# Fitting a helical minibinder to a PemK/MazF family toxin

A binder at this site had to cover exposed leucines, prolines and aromatic rings while also accommodating the backbone carbonyls of several loops. Burying the greasy groups is favourable, but burying a polar group without a partner is costly. The target was a type II toxin-antitoxin system PemK/MazF family toxin from Microbacterium. All structures and effects described here came from a structural model and remain predictions, untested by experiment.

Target sequence: MTVPIRLGGLYWVPDSAVSLPPRTLKERTLHPKRPFLVISNDEVNTAEEWPIVLGFPLTTSHDFATSFCVKLERGVCPLPEECWVQVPLLQPLAKTKLVEYVGPLAANFVEEVKLKLVTYTDNLS

Starting binder: GLSLAELLEKIFERNIKVHKEYDMKKAKTPEEKKKVEKAIEKWKKNQGKQLDQLFDFEKKFKKKKKKKKK

Computed backbone of the complex, before any changes:
Amino acid sequence: MTVPIRLGGLYWVPDSAVSLPPRTLKERTLHPKRPFLVISNDEVNTAEEWPIVLGFPLTTSHDFATSFCVKLERGVCPLPEECWVQVPLLQPLAKTKLVEYVGPLAANFVEEVKLKLVTYTDNLS
Amino acid sequence: GLSLAELLEKIFERNIKVHKEYDMKKAKTPEEKKKVEKAIEKWKKNQGKQLDQLFDFEKKFKKKKKKKKK
Repeated sequence: MTVPIRLGGLYWVPDSAVSLPPRTLKERTLHPKRPFLVISNDEVNTAEEWPIVLGFPLTTSHDFATSFCVKLERGVCPLPEECWVQVPLLQPLAKTKLVEYVGPLAANFVEEVKLKLVTYTDNLS
Repeated sequence: GLSLAELLEKIFERNIKVHKEYDMKKAKTPEEKKKVEKAIEKWKKNQGKQLDQLFDFEKKFKKKKKKKKK
């Protein structure tokens, strides 16, 4: 079943589908799936001939919470604890890996994510 | 500017540098340092696969893409 893909949508994705920093020196709770925030525009999201989205994984790990991440307090995030949108981990993801729609992230948080992305990429041009 | 794949490549390079520096500072023994180097190399290889796939998609579809900073 094809799920609708929208900018600002949160989706469950297999953990193995996401490129994440290695956990070499610390043990972390590993999940079989994690939330992923889609940030690609809806022209891209709905185009059948384009097989990927852009987006960010979410994490509950404090070790990856930096000034470039966007904190989502308890009740905002689809996880039972506070979590962070990992803006530095912007990455492509196959549309087929978006296995379950969770819901929309509130517009104010989407705008904060966009601002952090602009800030993080400012020196890359 | 940069194509989408080129922008992601630069983001990935920064991520590798930042995370490697962080973990190398925390590694206390030669064994831990070796583990960090090996793990970073594996992550770098995985990022390379993502970029190769994206470059291939861009070539195949030949479509102009809107910026993803929204």

The binder had 70 residues and two helices. Its first helix ran past target P88–P92 and Y120–L124. Its second reached from the loop at target S19–L25 to the patch at target E49–I52. Each candidate was made from the running best and compared with it. Below, target residues are labelled as such, and all others belong to the binder.

## The tryptophan patch and the proline loop

L54F left the modelled interaction about as strong as before. In the second helix, leucine had only grazed target I52, whereas phenylalanine rested against target I52 and P92. Q50 gained a hydrogen bond to the backbone of target P92, but A39 lost target T24. The starting design remained the running best.

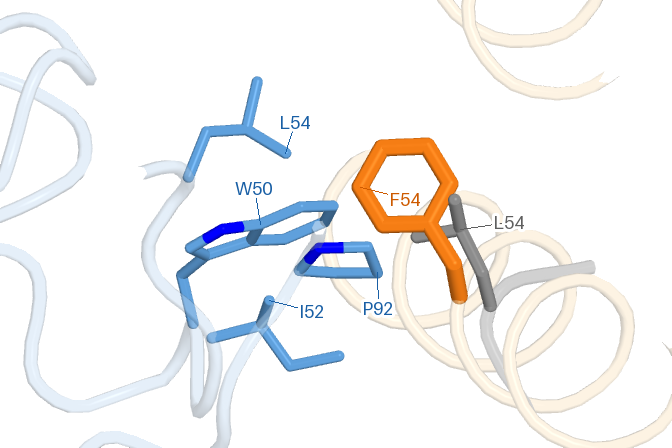
L54F beside target W50, I52, L54 and P92, with the old side chain gray, the new one orange and target residues blue. Dashes in these pictures mark polar contacts in a single prediction; the discussion ignores those that don't recur across predictions.

H19Y+F61W made no appreciable difference to predicted binding and was set aside. In the first helix, tyrosine kept target P21 and F64 and reached target L89, but gave up histidine's packing and backbone hydrogen bond at target P22. Tryptophan retained target E49 and W50 while losing target P51.

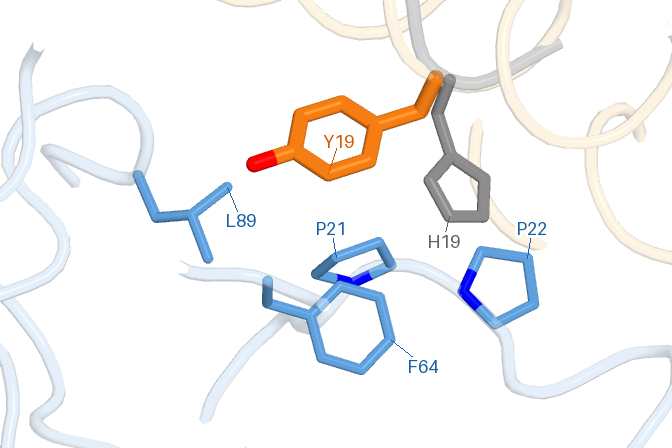
H19Y with target P21, P22, F64 and L89.

With F61V+K69E, the modelled interaction again held level, so the running best stood. Valine kept only target W50 from phenylalanine's former footprint, and neither residue at 69 touched the target consistently. A large ring at 61 therefore seemed dispensable.

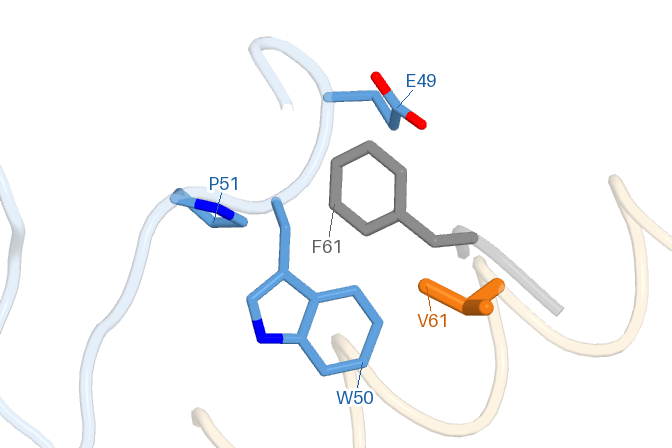
F61V with target E49, W50 and P51.

L7F+D23L was predicted to boost binding and became the running best. Both replacements lay in the first helix. Phenylalanine reached target T121, where leucine had made no lasting contact. At 23, an aspartate that skimmed target P22 and L25 gave way to a leucine seated on target P22. A proline ring offers a carboxylate no hydrogen bond, so a hydrocarbon plausibly suited it better, though either replacement could have supplied the gain.

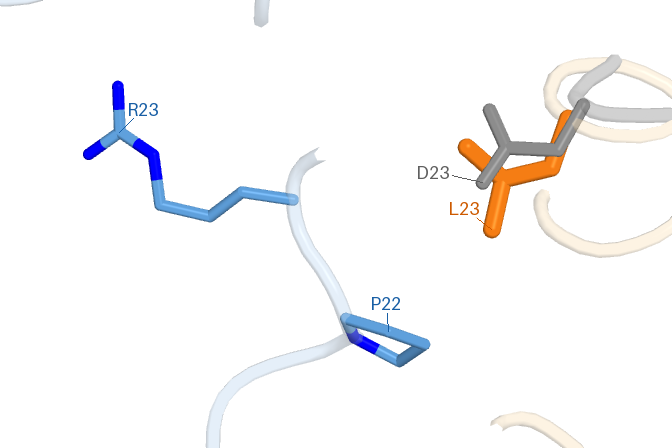
D23L with target P22 and R23.

## The first helix and the flanks of the site

L8V+I11H made the modelled interaction much weaker and was discarded. L8 had covered target L90 and P92, and I11 had covered target T121 and L124. The candidate had no reliable bound arrangement, so its contacts could not be read. Shortening one side chain and making its neighbour polar probably disrupted a shared hydrophobic surface.

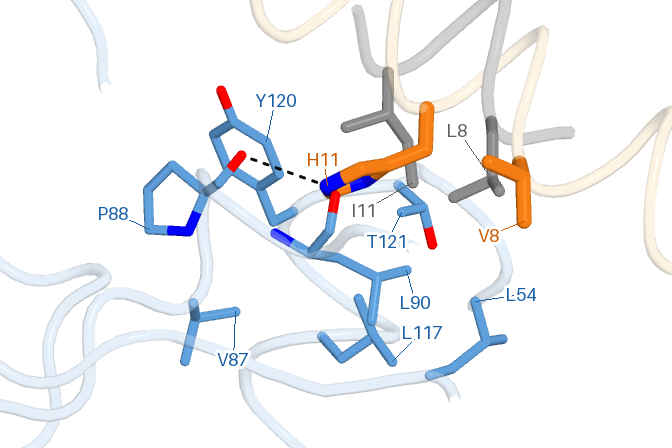
L8V+I11H with target L54, P88, L90, Y120 and T121.

Predicted binding was essentially unchanged by E32D+K64H, which was not kept. In the second helix, the shorter aspartate still lay against target L25, while histidine gave up only lysine's glancing contact with target E49.

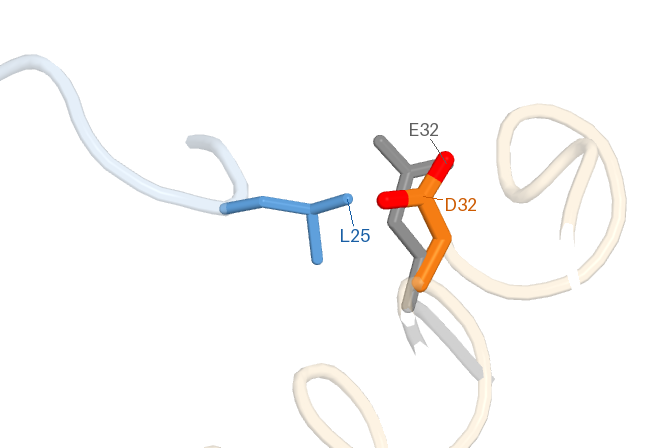
E32D with target L25.

N15L+K64E was predicted to diminish binding and was dropped. Asparagine had hydrogen-bonded to target Y120 and the backbone of target P88. Leucine could do neither and leaned on target L89 instead. Those lost bonds were the likelier cause, although glutamate at 64 also removed a positive charge near target E49.

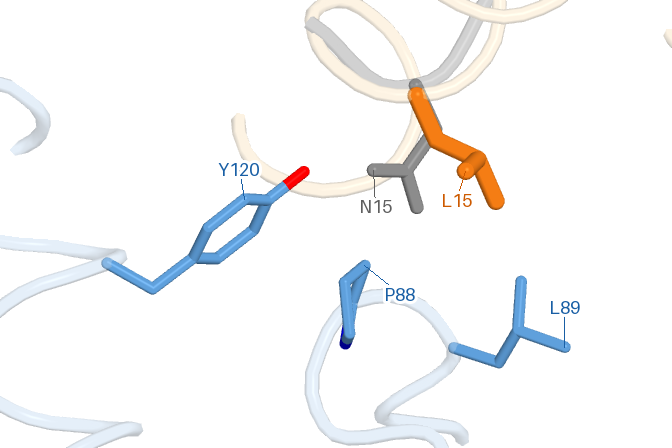
N15L with target P88, L89 and Y120.

The modelled interaction also weakened with R14S+F57Y, leaving the running best in place. Arginine had lain along target Y120 and L124 and hydrogen-bonded to the backbone of target Y120. Serine still bonded to that tyrosine but lost the packing. Tyrosine at 57 kept target W50 and P51 and added target I52, so suspicion fell mainly on the shortened side chain at 14.

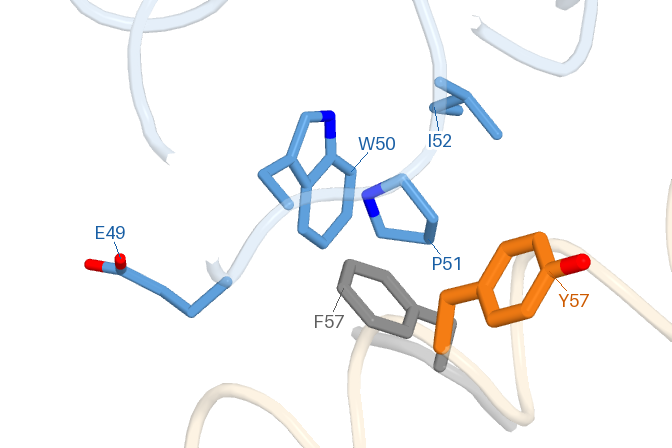
F57Y with target E49, W50, P51 and I52.

L2F+K64I neither boosted nor diminished predicted binding and was left behind. Position 2, in the opening loop, had no lasting target contact with either residue. Isoleucine settled against target E49, which lysine had only brushed, to no evident benefit.

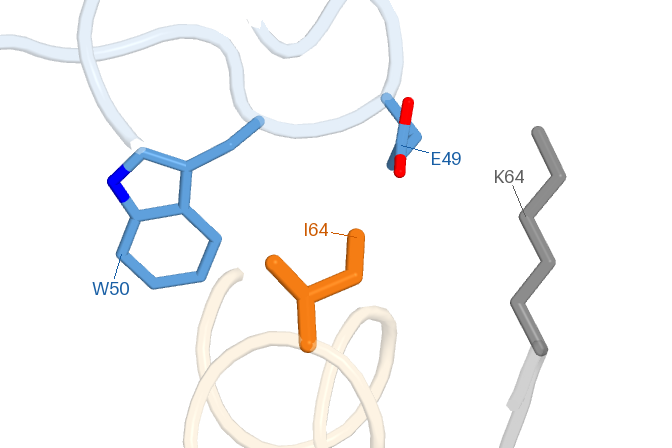
K64I with target E49 and W50, with the old binder laid onto the new pose.

I11L+F12W gave a modelled interaction of similar strength and was not adopted. Leucine kept target L124 and exchanged target T121 for target L90 and Y120. Phenylalanine had sat loosely by target L90 and P92, whereas tryptophan covered target Q91 and P92 and hydrogen-bonded to the backbone of target L90. The contacts did not explain why this richer interface brought no gain.

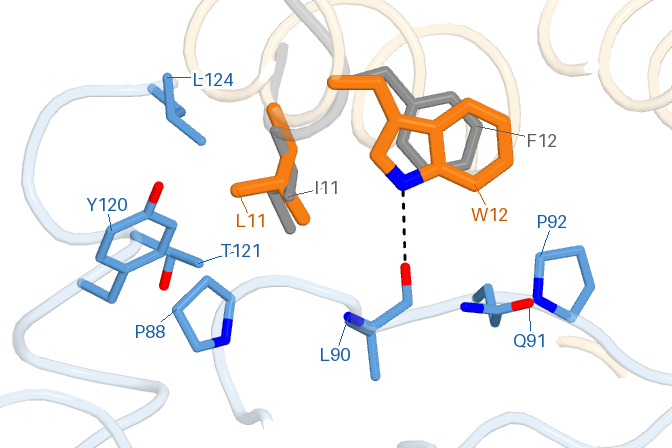
I11L+F12W with target P88, L90, Q91, P92, Y120, T121 and L124.

## The second helix and its neighbours

For K10Y+F57L, the modelled interaction got weaker, and the pair was rejected. Tyrosine touched target L124 as lysine had, while leucine retained target W50 and P51 and added target I52. No lost contact accounted for the decline.

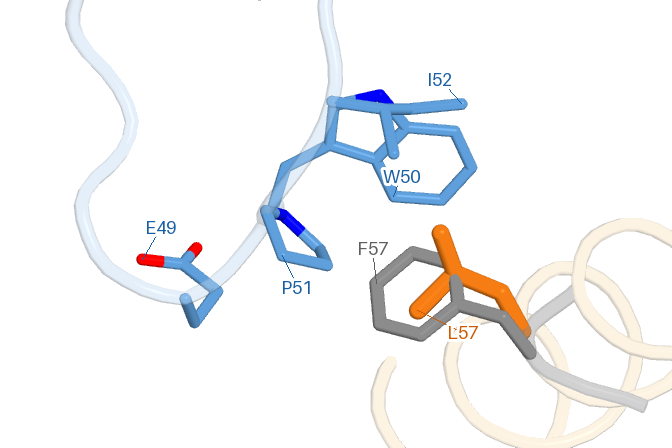
F57L with target E49, W50, P51 and I52.

Y22F+L54F was predicted to diminish binding and was also dropped. Position 22, in the first helix, stayed at the fringe of target D63. Phenylalanine at 54 traded leucine's contact with target W50 for target I52 and P92. New hydrogen bonds formed near the target's C-terminus, but L23, V36 and F57 lost target P22, L25 and W50, respectively, suggesting a less favourable seating of the binder.

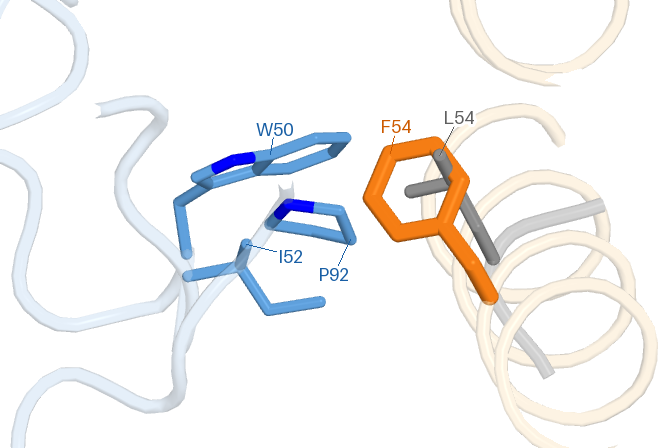
L54F with target W50, I52 and P92.

L4I had no clear effect on the modelled interaction, and leucine was retained. Both isomers, at the start of the first helix, rested on the strand residue target L54, which apparently tolerated either branching pattern.

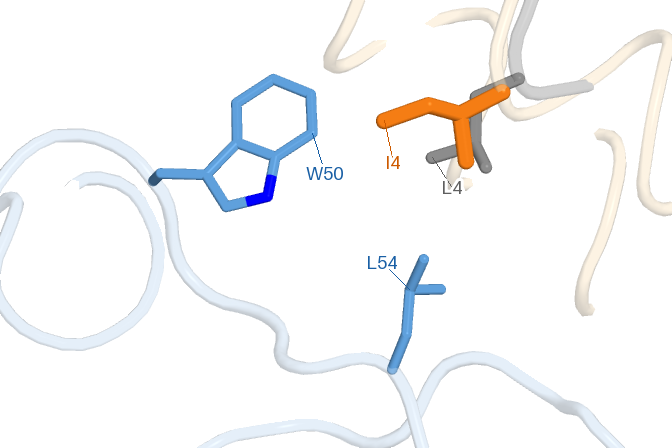
L4I with target W50 and L54.

N15M+V36R was predicted to diminish binding sharply and was discarded. Methionine touched target F64, P88 and L89 but, like leucine earlier, sacrificed asparagine's hydrogen bonds. Arginine at 36 abandoned valine's contact with target L25 and only grazed target T24, and E32 lost target L25 too. Damage at both sites may have explained the size of the drop.

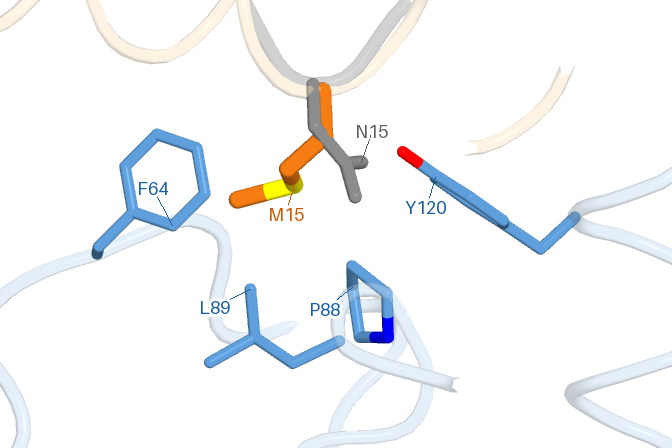
N15M with target F64, P88, L89 and Y120.

E32L left predicted binding where it was and was not carried forward. Leucine touched target L25 just as glutamate and aspartate had, suggesting that this contact cared little about charge.

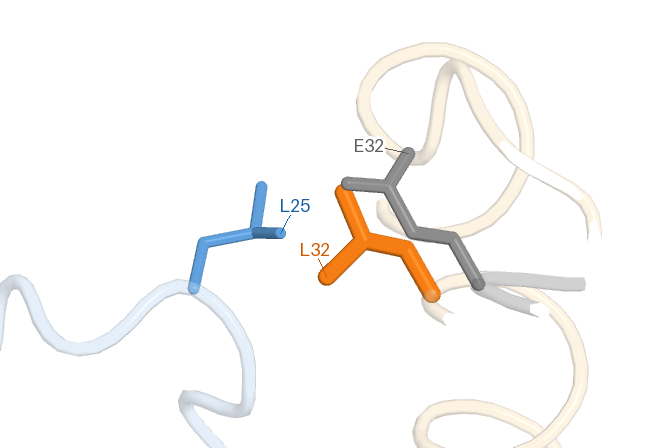
E32L with target L25.

## Around target Y120 and W50

With V18I, the modelled interaction got stronger, and this candidate became the running best. Valine, in the first helix, had made no persistent contact, whereas isoleucine reached target Y120. As the only replacement, it could take the credit, probably because its extra carbon extended the nonpolar cover on the tyrosine.

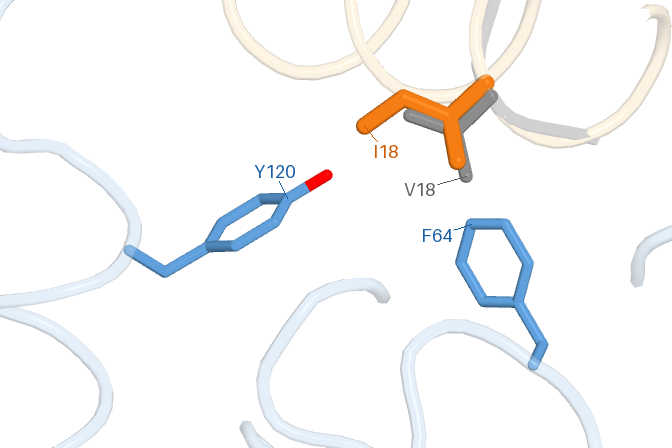
V18I with target F64 and Y120.

I11L+F57E was predicted to boost binding further and took over as the running best. Leucine again exchanged target T121 for target L90 and Y120 while keeping target L124. Glutamate preserved phenylalanine's contacts with target W50 and P51 and added target I52, presumably through its methylenes. Q50 gained packing and a backbone hydrogen bond at target P92, and W43 settled against target S19. Neither replacement could be credited alone: I11L had been neutral alongside F12W, and tyrosine and leucine at 57 had also reached target I52 in weaker candidates.

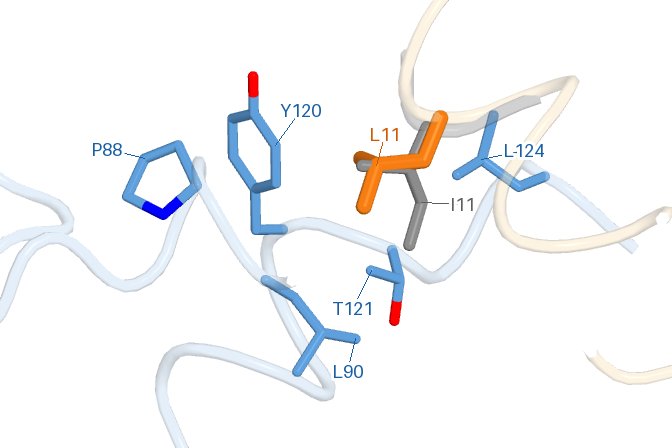
I11L with target P88, L90, Y120, T121 and L124.

K26Q+L54F weakened the modelled interaction and was not kept. Neither residue at 26 engaged the target steadily, and phenylalanine touched the same target W50, I52 and P92 as leucine. H19 gained target P22 while W43 lost target S19, which offered no clear explanation. Across its three appearances, L54F had never improved a candidate.

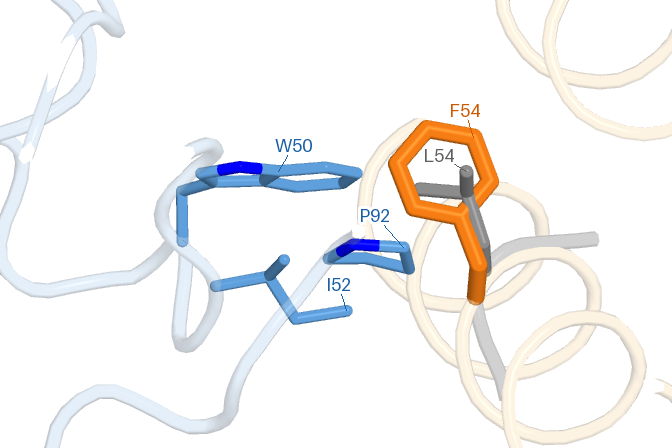
L54F with target W50, I52 and P92.

## The assembled interface

The overall best carried L7F+I11L+V18I+D23L+F57E. Its modelled interaction was far stronger than that of the starting design, and its interface was predicted with confidence.

Final binder: GLSLAEFLEKLFERNIKIHKEYLMKKAKTPEEKKKVEKAIEKWKKNQGKQLDQLFDEEKKFKKKKKKKKK

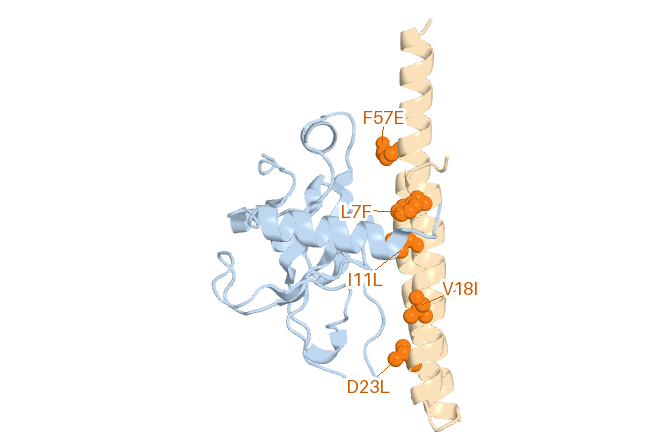
The whole final complex, with the target pale blue, the binder pale orange and side chains that differ from the start shown as orange spheres.

The predictions favoured a hydrophobic face on the first helix, with L4, F7, L8 and L11 covering target L54, L90, P92, Y120, T121 and L124. Beside it they favoured polar anchors: asparagine at 15 for target Y120 and the backbone of target P88, and a long arginine at 14 for target Y120, N123 and L124. Isoleucine was preferred to valine at 18, although its contact with target Y120 did not persist in the final model.

The loop at target S19–L25 was best served by mostly nonpolar cover from L23, V36, A39, I40 and W43. Further along, Q50 hydrogen-bonded to target S19, Q91 and the backbone of target P92, while L54, E57 and F61 covered the patch around target W50. Positions 32, 61 and 64 appeared permissive.

With the caveat that these replacements mostly came in pairs, the predictions argued against a hydrophobic residue at 15, a short one at 14, arginine at 36, phenylalanine at 54, and valine at 8 together with histidine at 11. They favoured nonpolar cover that left the hydrogen bonds at target P88 and Y120 intact.